Interviewer: The target is a DNA-binding protein from Streptomyces, with this sequence: MTVMCDGRQTLTTGRAARELELRTGEFELATQLGEVRTVPAGRDDRPGGAGSLGRRRVPAAEIARLQAEPGFPEALRGRIRAVSTTEAAALMGVGPGRVLRLTRAGCFGPVRFYVNRYGAVVWLYLASEVTGFAAREPALMRGNTPAAMRVMLDSGQDWRARQWRSRRVAQLMGQTDDPWESAAVIAAVLPPEELASVAEDPLERSLLRRLRPTLASVITVTPAARESFERVVTAEEFDEVLWYRVNLSRGLERARREDPGRLRTPAATASTTRPGQPPSFLNSPSWTTETSILPSRS

The starting minibinder is: MSRRKKRRRIFYLAEKTFFFFVYLLQLKEKIAKQEADDDNNDDMSEEDKEAKRKENREAVEWHIRKLEELIQELRDAIADYNA

The two are predicted to dock like this:
Amino acid sequence: MTVMCDGRQTLTTGRAARELELRTGEFELATQLGEVRTVPAGRDDRPGGAGSLGRRRVPAAEIARLQAEPGFPEALRGRIRAVSTTEAAALMGVGPGRVLRLTRAGCFGPVRFYVNRYGAVVWLYLASEVTGFAAREPALMRGNTPAAMRVMLDSGQDWRARQWRSRRVAQLMGQTDDPWESAAVIAAVLPPEELASVAEDPLERSLLRRLRPTLASVITVTPAARESFERVVTAEEFDEVLWYRVNLSRGLERARREDPGRLRTPAATASTTRPGQPPSFLNSPSWTTETSILPSRS
Amino acid sequence: MSRRKKRRRIFYLAEKTFFFFVYLLQLKEKIAKQEADDDNNDDMSEEDKEAKRKENREAVEWHIRKLEELIQELRDAIADYNA
């Protein structure tokens, strides 16, 4: 396939998926995992627009790079292979019940999910992460569940959703340099009342809502499926909510400092196009020198 | 690994470390309450009480080792990002 060699030419996600011989879900996962680089579709950083986290495109050079890789397209598909609990069990040489115990206890986490018409969440795992975990932790592949894990499981812990949320938040924050967009990613996983508690300024909440990214493109055709989808994408546990509240508070402080004008002209800022900046908590020296959030060695 | 991927890994490890730490604190609180209740339980032999304390110590130690592993991964990821 001949792709124009202008370094600025980009393709739509739909065309890019076809050129890379990926199904829609495979392509989505490939972009989320960073296997396919994307760029914003244009400069849509007006207050009424979705910003750089909205519509994305794929550079023609990225398509050409991937098509030139040894083993294309099978090698690319292999790197993004997502498997069910049953398939993960087969890869690990264990029963599906052990996969459920390991994933509920947070030993490894999903990369995708879908919700069936009855509201059941079906989790998918990256094949390479599954096999890598089994290789690193052979003691967990058979034998009695460690006492510590047993206590977690007996208390009803299930970390699959929070691990997916954690991965998705990190992926989206890595796609933008705009501190308001970074704050909007964190805000997207908080319950509305928790968000309102942290972002008390209604102008800020309105901006965060407008900049809210799509967390997952999951089809929900029934009320049960929609309810389950909302339960997956929204943090509800005390520690996770606290984590996102603290990070949102810090993100808002950064956004106010670095781009205070974003709030002053909600309908008329179309003439202002300012490049985003990396989230400050990811680039701060204090962030990289040791965590101040978890000072314990226990 | 690109700088964006490295930042994503640091964020992920920090979050997982925080969640595990909170769980460890909850576990220690539950154990302290259980052991206090067991000390007042006339139906448990001293051998059974000792066995339970041993099991509780092993669970806490396992969680501490896993937390230490996460902290080390996080330190390594930060060092790699700064390199």
């Amino acid at each position: 396939m001949t792709v124009m060699c202008d370094g600025r030419q980009t393709l739509t996600t739909g065309r890019a998926a076809r050129e890379l011989e990926l199904r829609t879900g495979e392509f989505e996962l490939a972009t989320q995992l960073g296997e396919v680089r994307t760029v914003p579709a244009g400069r849509d950083d007006r207050p009424g627009g979705a910003g750089s986290l909205g519509r994305r495109r794929v550079p023609a050079a990225e398509i050409a790079r991937l098509q030139a890789e040894p083993g294309f397209p099978e090698a690319l598909r292999g790197r993004i292979r997502a498997v069910s609990t049953t398939e993960a069990a087969a890869l690990m040489g264990v029963g599906p019940g052990r996969v459920l115990r390991l994933t509920r206890a947070g030993c490894f986490g999903p990369v995708r999910f879908y919700v069936n018409r009855y509201g059941a969440v079906v989790w998918l795992y990256l094949a390479s992460e599954v096999t890598g975990f089994a290789a690193r932790e052979p003691a967990l592949m058979r034998g009695n569940t460690p006492a510590a894990m047993r206590v977690m499981l007996d208390s009803g812990q299930d970390w699959r959703a929070r691990q997916w949320r954690s991965r998705r938040v990190a992926q989206l924050m890595g796609q933008t340099d705009d501190p308001w967009e970074s704050a909007a990613v964190i805000a997207a996983v908080l319950p509305p009342e928790e968000l309102a508690s942290v972002a008390e300024d209604p102008l800020e909440r309105s901006l965060l809502r407008r900049l809210r990214p799509t967390l997952a493109s999951v089809i929900t055709v029934t009320p049960a499926a929609r309810e389950s989808f909302e339960r997956v994408v929204t943090a509800e546990e005390f520690d996770e909510v606290l984590w996102y509240r603290v990070n949102l508070s810090r993100g808002l402080e950064r956004a106010r400092r670095e781009d205070p004008g974003r709030l002053r002209t909600p309908a008329a800022t179309a003439s202002t196009t300012r490049p985003g900046q990396p989230p400050s908590f990811l680039n701060s020296p204090s962030w990289t020198t040791e965590t101040s959030i978890l000072p314990s060695r226990s | 690994m690109s700088r964006r991927k490295k930042r994503r890994r640091i964020f992920y490890l920090a979050e997982k470390t925080f969640f595990f730490f909170v769980y460890l604190l909850q576990l220690k609180e539950k154990i302290a309450k259980q052991e206090a209740d067991d000390d007042n339980n006339d139906d448990m032999s001293e051998e059974d009480k000792e066995a339970k304390r041993k099991e509780n110590r092993e669970a806490v130690e396992w969680h501490i080792r896993k937390l230490e592993e996460l902290i080390q991964e996080l330190r390594d990821a930060i060092a790699d990002y700064n390199a």

Designer: Every structure and binding outcome here comes from prediction, not measurement.

Interviewer: The first trial puts histidine in place of the binder's Tyr12. Does binding improve?

Designer: No, predicted binding declines. Tyr12, on the first helix, only grazes the target's Gln163 and Ser166. The variant has no reliable pose, so contacts cannot explain the loss.

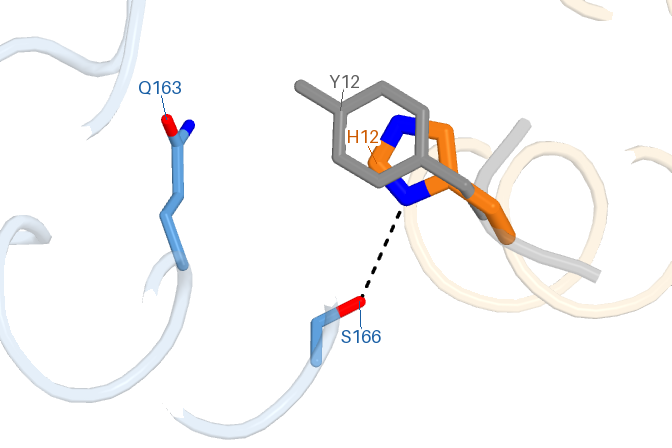
Histidine (orange) in place of the binder's Tyr12 (gray), with target residues Gln163 and Ser166 in blue. The close-ups each come from a single predicted structure, whose polar contacts are dashed; the discussion ignores those that don't recur across predictions.

Interviewer: Does threonine in place of Phe11 make the binder stick better?

Designer: No, it makes predicted binding worse. Phe11 rests against the target's Val169, Ala170 and Trp243. Threonine may cover that hydrophobic patch less well in this design, but the variant's placement is uncertain.

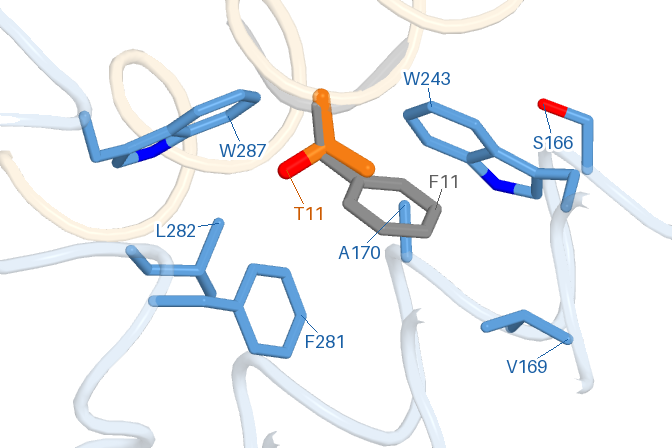
Threonine in place of Phe11, laid onto the earlier design's pose, with target residues including Val169, Ala170 and Trp243.

Interviewer: Does glutamate in place of the binder's Arg8 do anything at all?

Designer: Yes, it greatly strengthens predicted binding, and this becomes the parent, the design that further changes build on. Glutamate keeps arginine's contacts with the target's Ala170 and Gln171 but loses its hydrogen bond to the Gln32 backbone. The binder shifts, and its Lys5 and Arg7 gain hydrogen bonds to the target backbone at Leu33 and Gly174. An acid in this very basic stretch may help the helix settle.

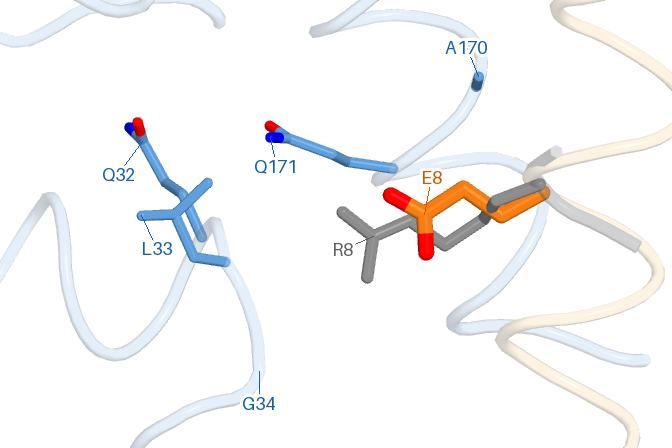
Glutamate in place of Arg8, with target residues including Gln32, Ala170 and Gln171.

Interviewer: Do aspartate in place of the binder's Tyr12 and tyrosine in place of its Phe19 compromise recognition?

Designer: Yes, predicted recognition suffers badly. Tyr19 keeps the same target neighbours, including Trp159 and Trp243, while Asp12 trades ring packing against the target's Ser166 for a hydrogen bond. Losing that ring may be the cost, but this trial cannot separate the changes.

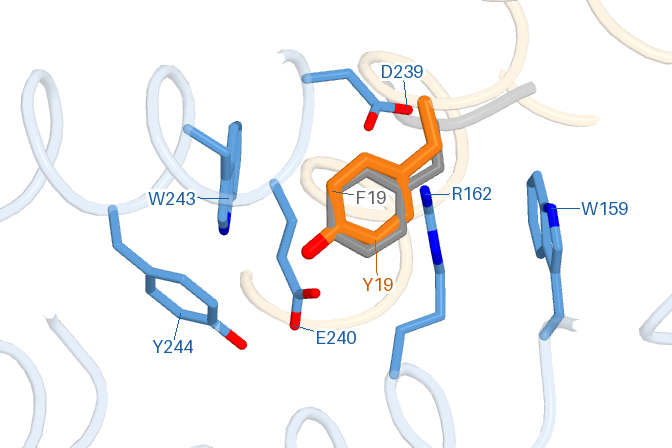
Tyrosine in place of Phe19, with target residues including Trp159, Arg162 and Trp243.

Interviewer: Does tryptophan in place of the binder's Ala14 improve on the parent?

Designer: No, computed binding declines. Alanine just brushes the target's Trp243, whereas tryptophan lies against Trp243, Trp287 and Ile293 and hydrogen bonds to the Trp287 backbone. However, the binder's Glu15 now sits near the target's like-charged Glu240, and binder Tyr12 leaves target Ser166, which may outweigh the added packing.

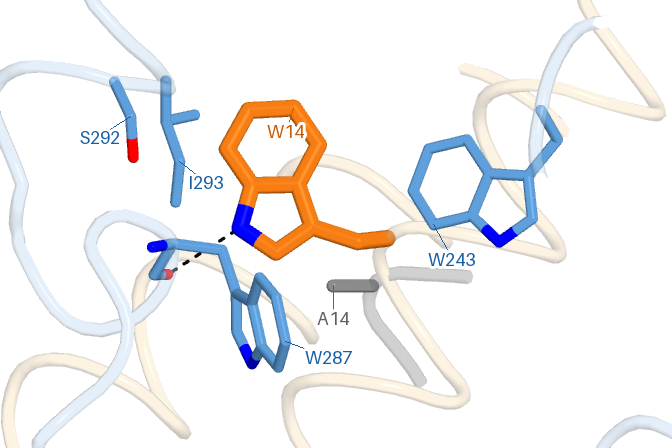
Tryptophan in place of Ala14, with the target's Trp243, Trp287, Ser292 and Ile293.

Interviewer: Does the binder hold better with valine in place of Phe11 and arginine in place of Glu15?

Designer: No, it is predicted to bind far worse. In the parent, Phe11 covers the target's Val169, Ala170 and Met173, and Glu15 hydrogen bonds to the target's Ser166 and Tyr244. The variant cannot be placed with confidence, and neither change can take the blame alone.

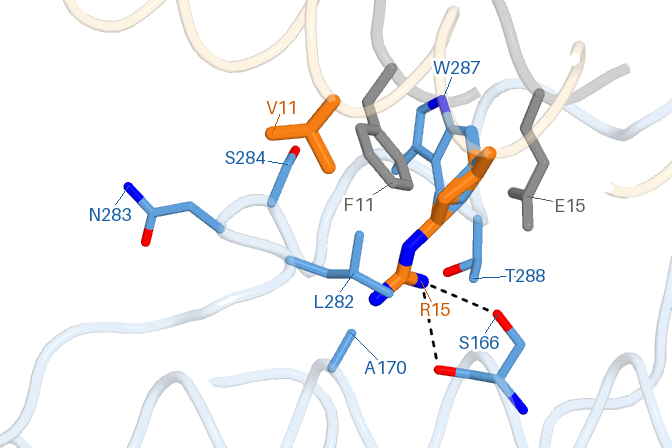
Valine in place of Phe11 and arginine in place of Glu15, with target residues including Ser166, Ala170 and Trp287.

Interviewer: Does valine in place of Phe11 have any effect by itself?

Designer: Yes, it weakens predicted binding. Valine reaches only Ala170 of that target patch, and the binder's Arg7 loses its bond to target Gly174. The drop is smaller than for the pair, suggesting that Arg15 adds harm of its own.

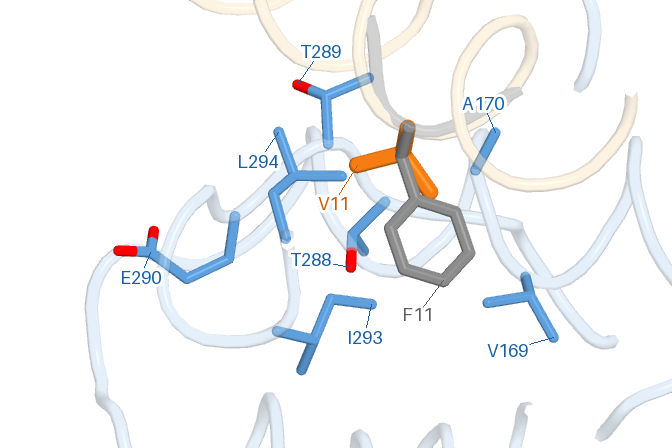
Valine in place of Phe11, with target residues including Val169 and Ala170.

Interviewer: Does glutamine in place of the binder's Lys16 compromise recognition?

Designer: No, predicted recognition improves greatly, giving a new parent. Lysine hardly engages the target's Gly106, Cys107 and Gln163, while glutamine hydrogen bonds to Gln163 and Ser166. A neutral amide, able both to donate and to accept, seems to suit these polar partners. The binder's Phe11 and Tyr12 also gain packing, though its Lys66 loses a salt bridge to target Glu137.

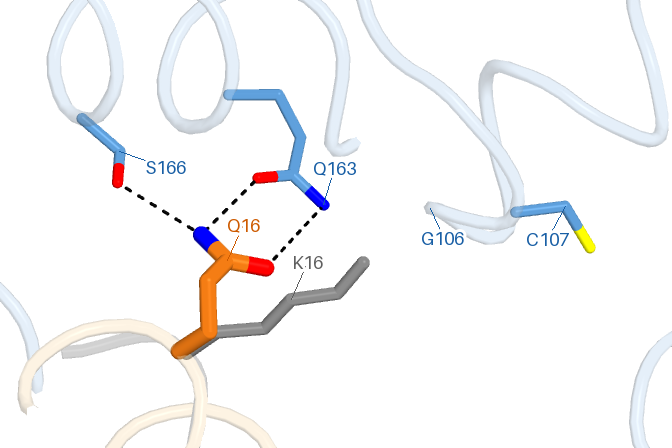
Glutamine in place of Lys16, with the target's Gly106, Cys107, Gln163 and Ser166.

Interviewer: With leucine in place of Tyr12 and phenylalanine in place of Tyr23, does the binder beat the parent?

Designer: No, modelled binding declines. Leu12 keeps the target's Ser166 and Ala170 but misses Arg167, and Phe23 exchanges the target's Trp159 for Val151. The pose moves, and binder Gln16 loses its bond to target Ser166. Either change could be responsible.

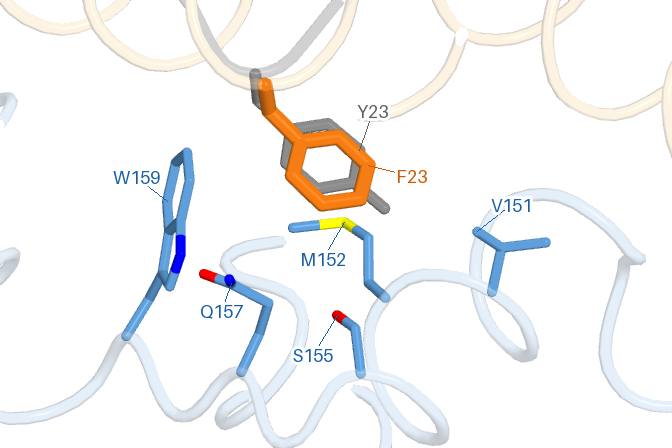
Phenylalanine in place of Tyr23, with target residues including Val151, Met152, Gln157 and Trp159.

Interviewer: Does lysine in place of Glu15 make the binder stick better?

Designer: No, it makes predicted binding much worse. Glutamate hydrogen bonds to the target's Ser166, Trp243 and Tyr244. Lysine sits among the same residues but bonds only to Tyr244, and the binder's Phe11 loses some packing. A long, positive side chain appears to fit poorly here.

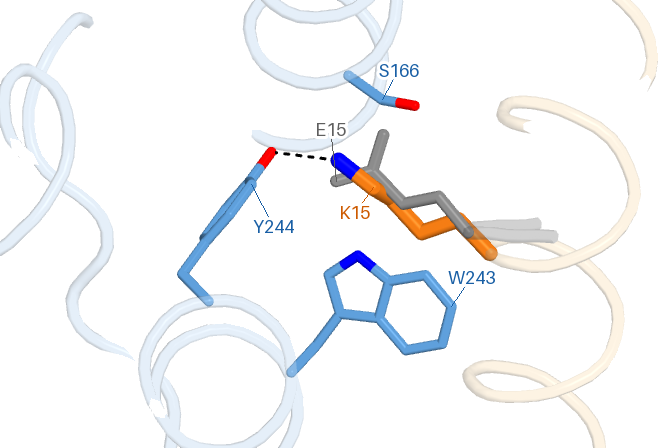
Lysine in place of Glu15, with the target's Ser166, Trp243 and Tyr244.

Interviewer: Do leucine in place of the binder's Arg4 and tyrosine in place of its Phe19 do anything?

Designer: Not really, the pair is predicted to be neutral. Leu4 still touches the target's Gly174 but gives up Gln175 and a hydrogen bond to the Thr31 backbone. Tyr19 exchanges the target's Trp243 for Asp239. Its tolerance here points to Asp12 as the likelier problem in the earlier pairing.

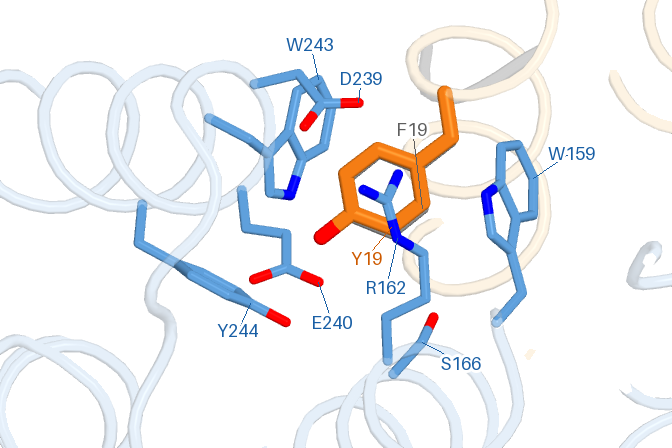
Tyrosine in place of Phe19, with target residues including Trp159, Asp239 and Glu240.

Interviewer: Does leucine in place of the binder's Phe18 compromise recognition?

Designer: Yes, severely, according to the prediction. Phenylalanine spans the target's Asp239, Leu242 and Trp243, whereas leucine meets only Trp243, and the binder repositions. Hydrophobicity alone seems insufficient without the ring's breadth.

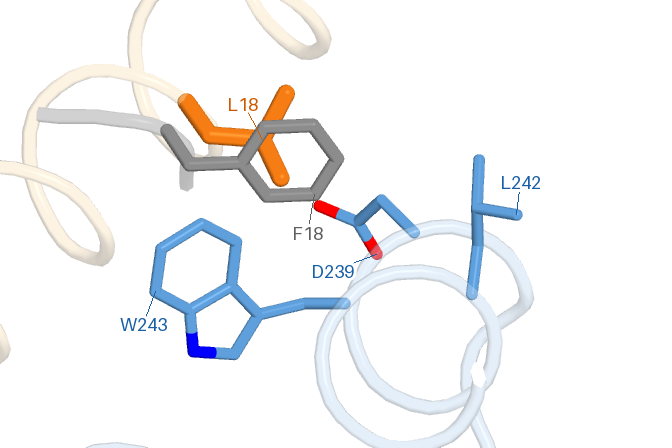
Leucine in place of Phe18, with the target's Asp239, Leu242 and Trp243.

Interviewer: On the binder's second helix, does tyrosine in place of Ala59 improve binding?

Designer: No, predicted binding is on a par with the parent. Alanine touches the target's Ala148, and tyrosine extends to Pro146 and Met149 too. The pose shifts, making and breaking contacts elsewhere, so gains and losses may cancel.

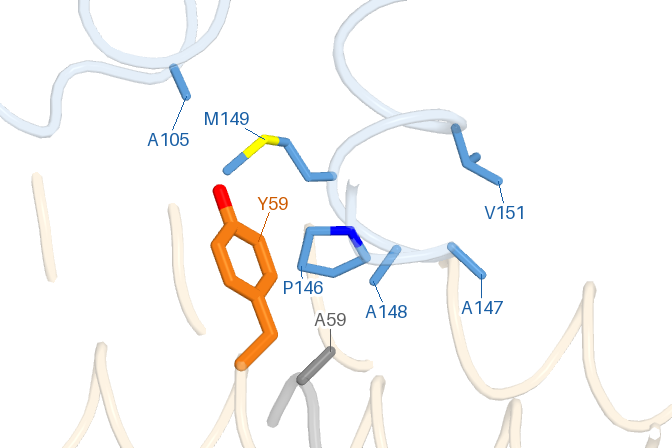
Tyrosine in place of Ala59, with target residues including Pro146, Ala148 and Met149.

Interviewer: Do histidine in place of Arg4 and phenylalanine in place of Tyr12 help the binder stick?

Designer: No, computed binding stays roughly where it is. His4 loses the bond to the target's Thr31 but stays against Gly174 and Gln175. Phe12 keeps tyrosine's contacts with the target's Ser166, Arg167 and Ala170, suggesting that the ring matters more than its hydroxyl.

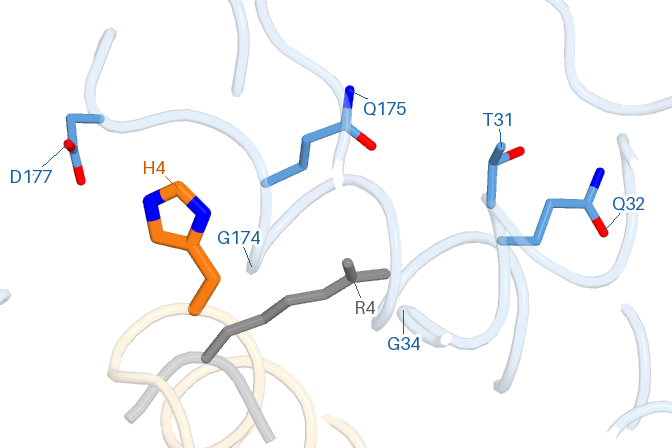
Histidine in place of Arg4, with target residues including Thr31, Gly174 and Gln175.

Interviewer: Do aspartate in place of the binder's Arg4 and leucine in place of its Glu15 make any difference?

Designer: Not really, predicted binding is about the same. Asp4 retains only the target's Gly174. Leu15 nestles against the target's Ser166, Trp243 and Tyr244 without glutamate's hydrogen bonds, so neither those bonds nor the negative charge at that position looks essential.

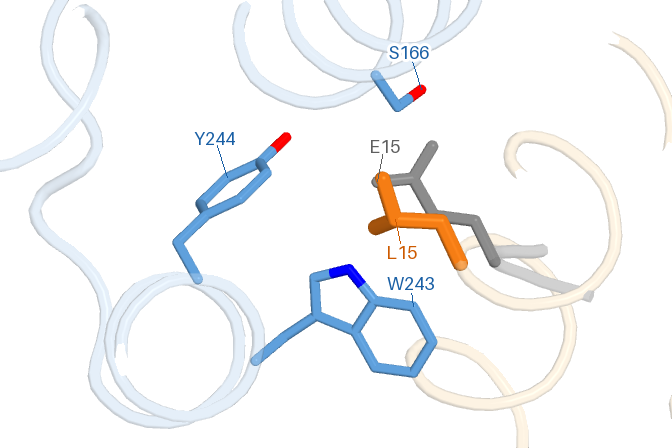
Leucine in place of Glu15, with the target's Ser166, Trp243 and Tyr244.

Interviewer: Do threonine in place of the binder's Glu15 and tyrosine in place of its Ala59 compromise recognition?

Designer: No, predicted recognition improves, and both changes enter the parent. Thr15 keeps packing and a hydrogen bond with the target's Trp243 while releasing Ser166 and Tyr244. Tyr59 again covers the target's Pro146, Ala148 and Met149. The binder shifts, and its Tyr23 gains a hydrogen bond to target Gln157. Since Tyr59 alone is neutral, the benefit may come from threonine or from the combination.

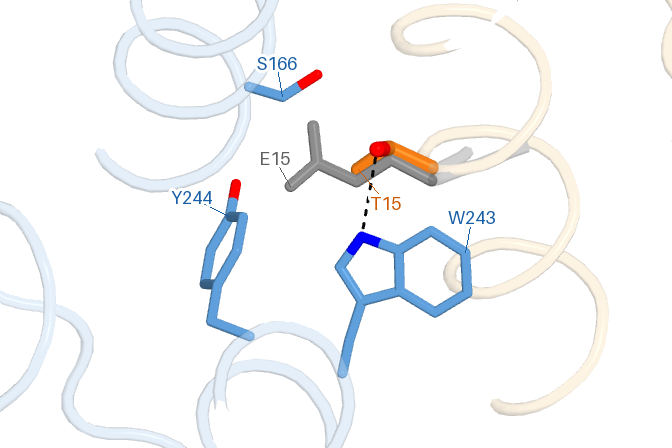
Threonine in place of Glu15, with the target's Ser166, Trp243 and Tyr244.

Interviewer: Does aspartate in place of the binder's Phe11 improve on this parent?

Designer: No, predicted binding is comparable, and the parent stays. Phenylalanine contacts the target's Val169, Ala170, Met173 and Asn247, and aspartate only Ala170. The contacts do not explain this tolerance. Given the losses with threonine and valine in earlier parents, the ring's importance may depend on the rest of the interface.

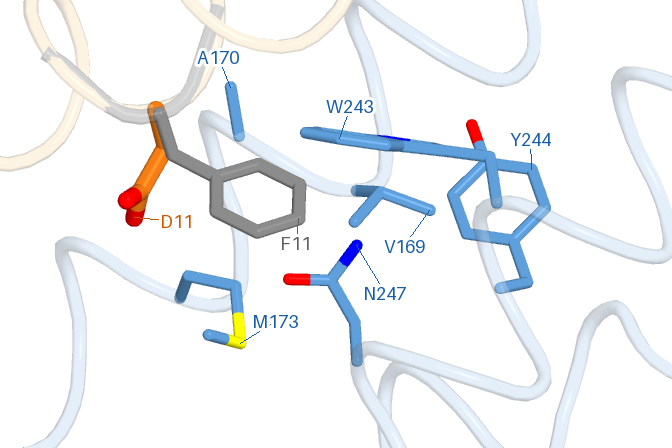
Aspartate in place of Phe11, with target residues including Val169, Ala170, Met173 and Asn247.

Interviewer: Which design comes out best overall?

Designer: The one with glutamate in place of Arg8, threonine in place of Glu15, glutamine in place of Lys16 and tyrosine in place of Ala59. It has a confidently modelled interface and is predicted to bind far better than the start. Its sequence is: MSRRKKRERIFYLATQTFFFFVYLLQLKEKIAKQEADDDNNDDMSEEDKEAKRKENREYVEWHIRKLEELIQELRDAIADYNA

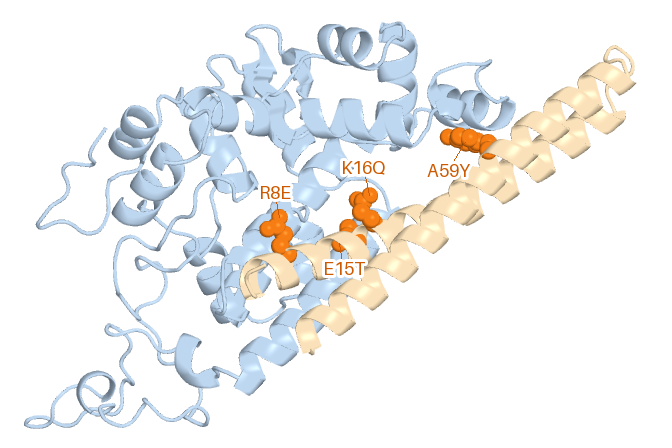
The final complex, with the target pale blue, the binder pale orange and side chains that differ from the start as orange spheres.

Interviewer: So what does this target want from a binder?

Designer: The predictions favor a first helix that carries most of the interface. The clearest gains come from glutamate at binder position 8, beside the target's Ala170 and Gln171, and glutamine at 16, bonding to the target's Gln163 and Ser166. They also favor phenylalanine at 18 against target Trp243, and appear to accept tyrosine or phenylalanine at 12 and 19. Threonine at 15 helps when paired with tyrosine at 59 on the second helix, while position 4 seems permissive.

They disfavor a positive charge at binder positions 8, 15 or 16, tryptophan at 14, leucine at 18 and histidine at 12, where aspartate and leucine are also suspect. Phenylalanine remains the safest choice at 11, although the best design tolerates aspartate there.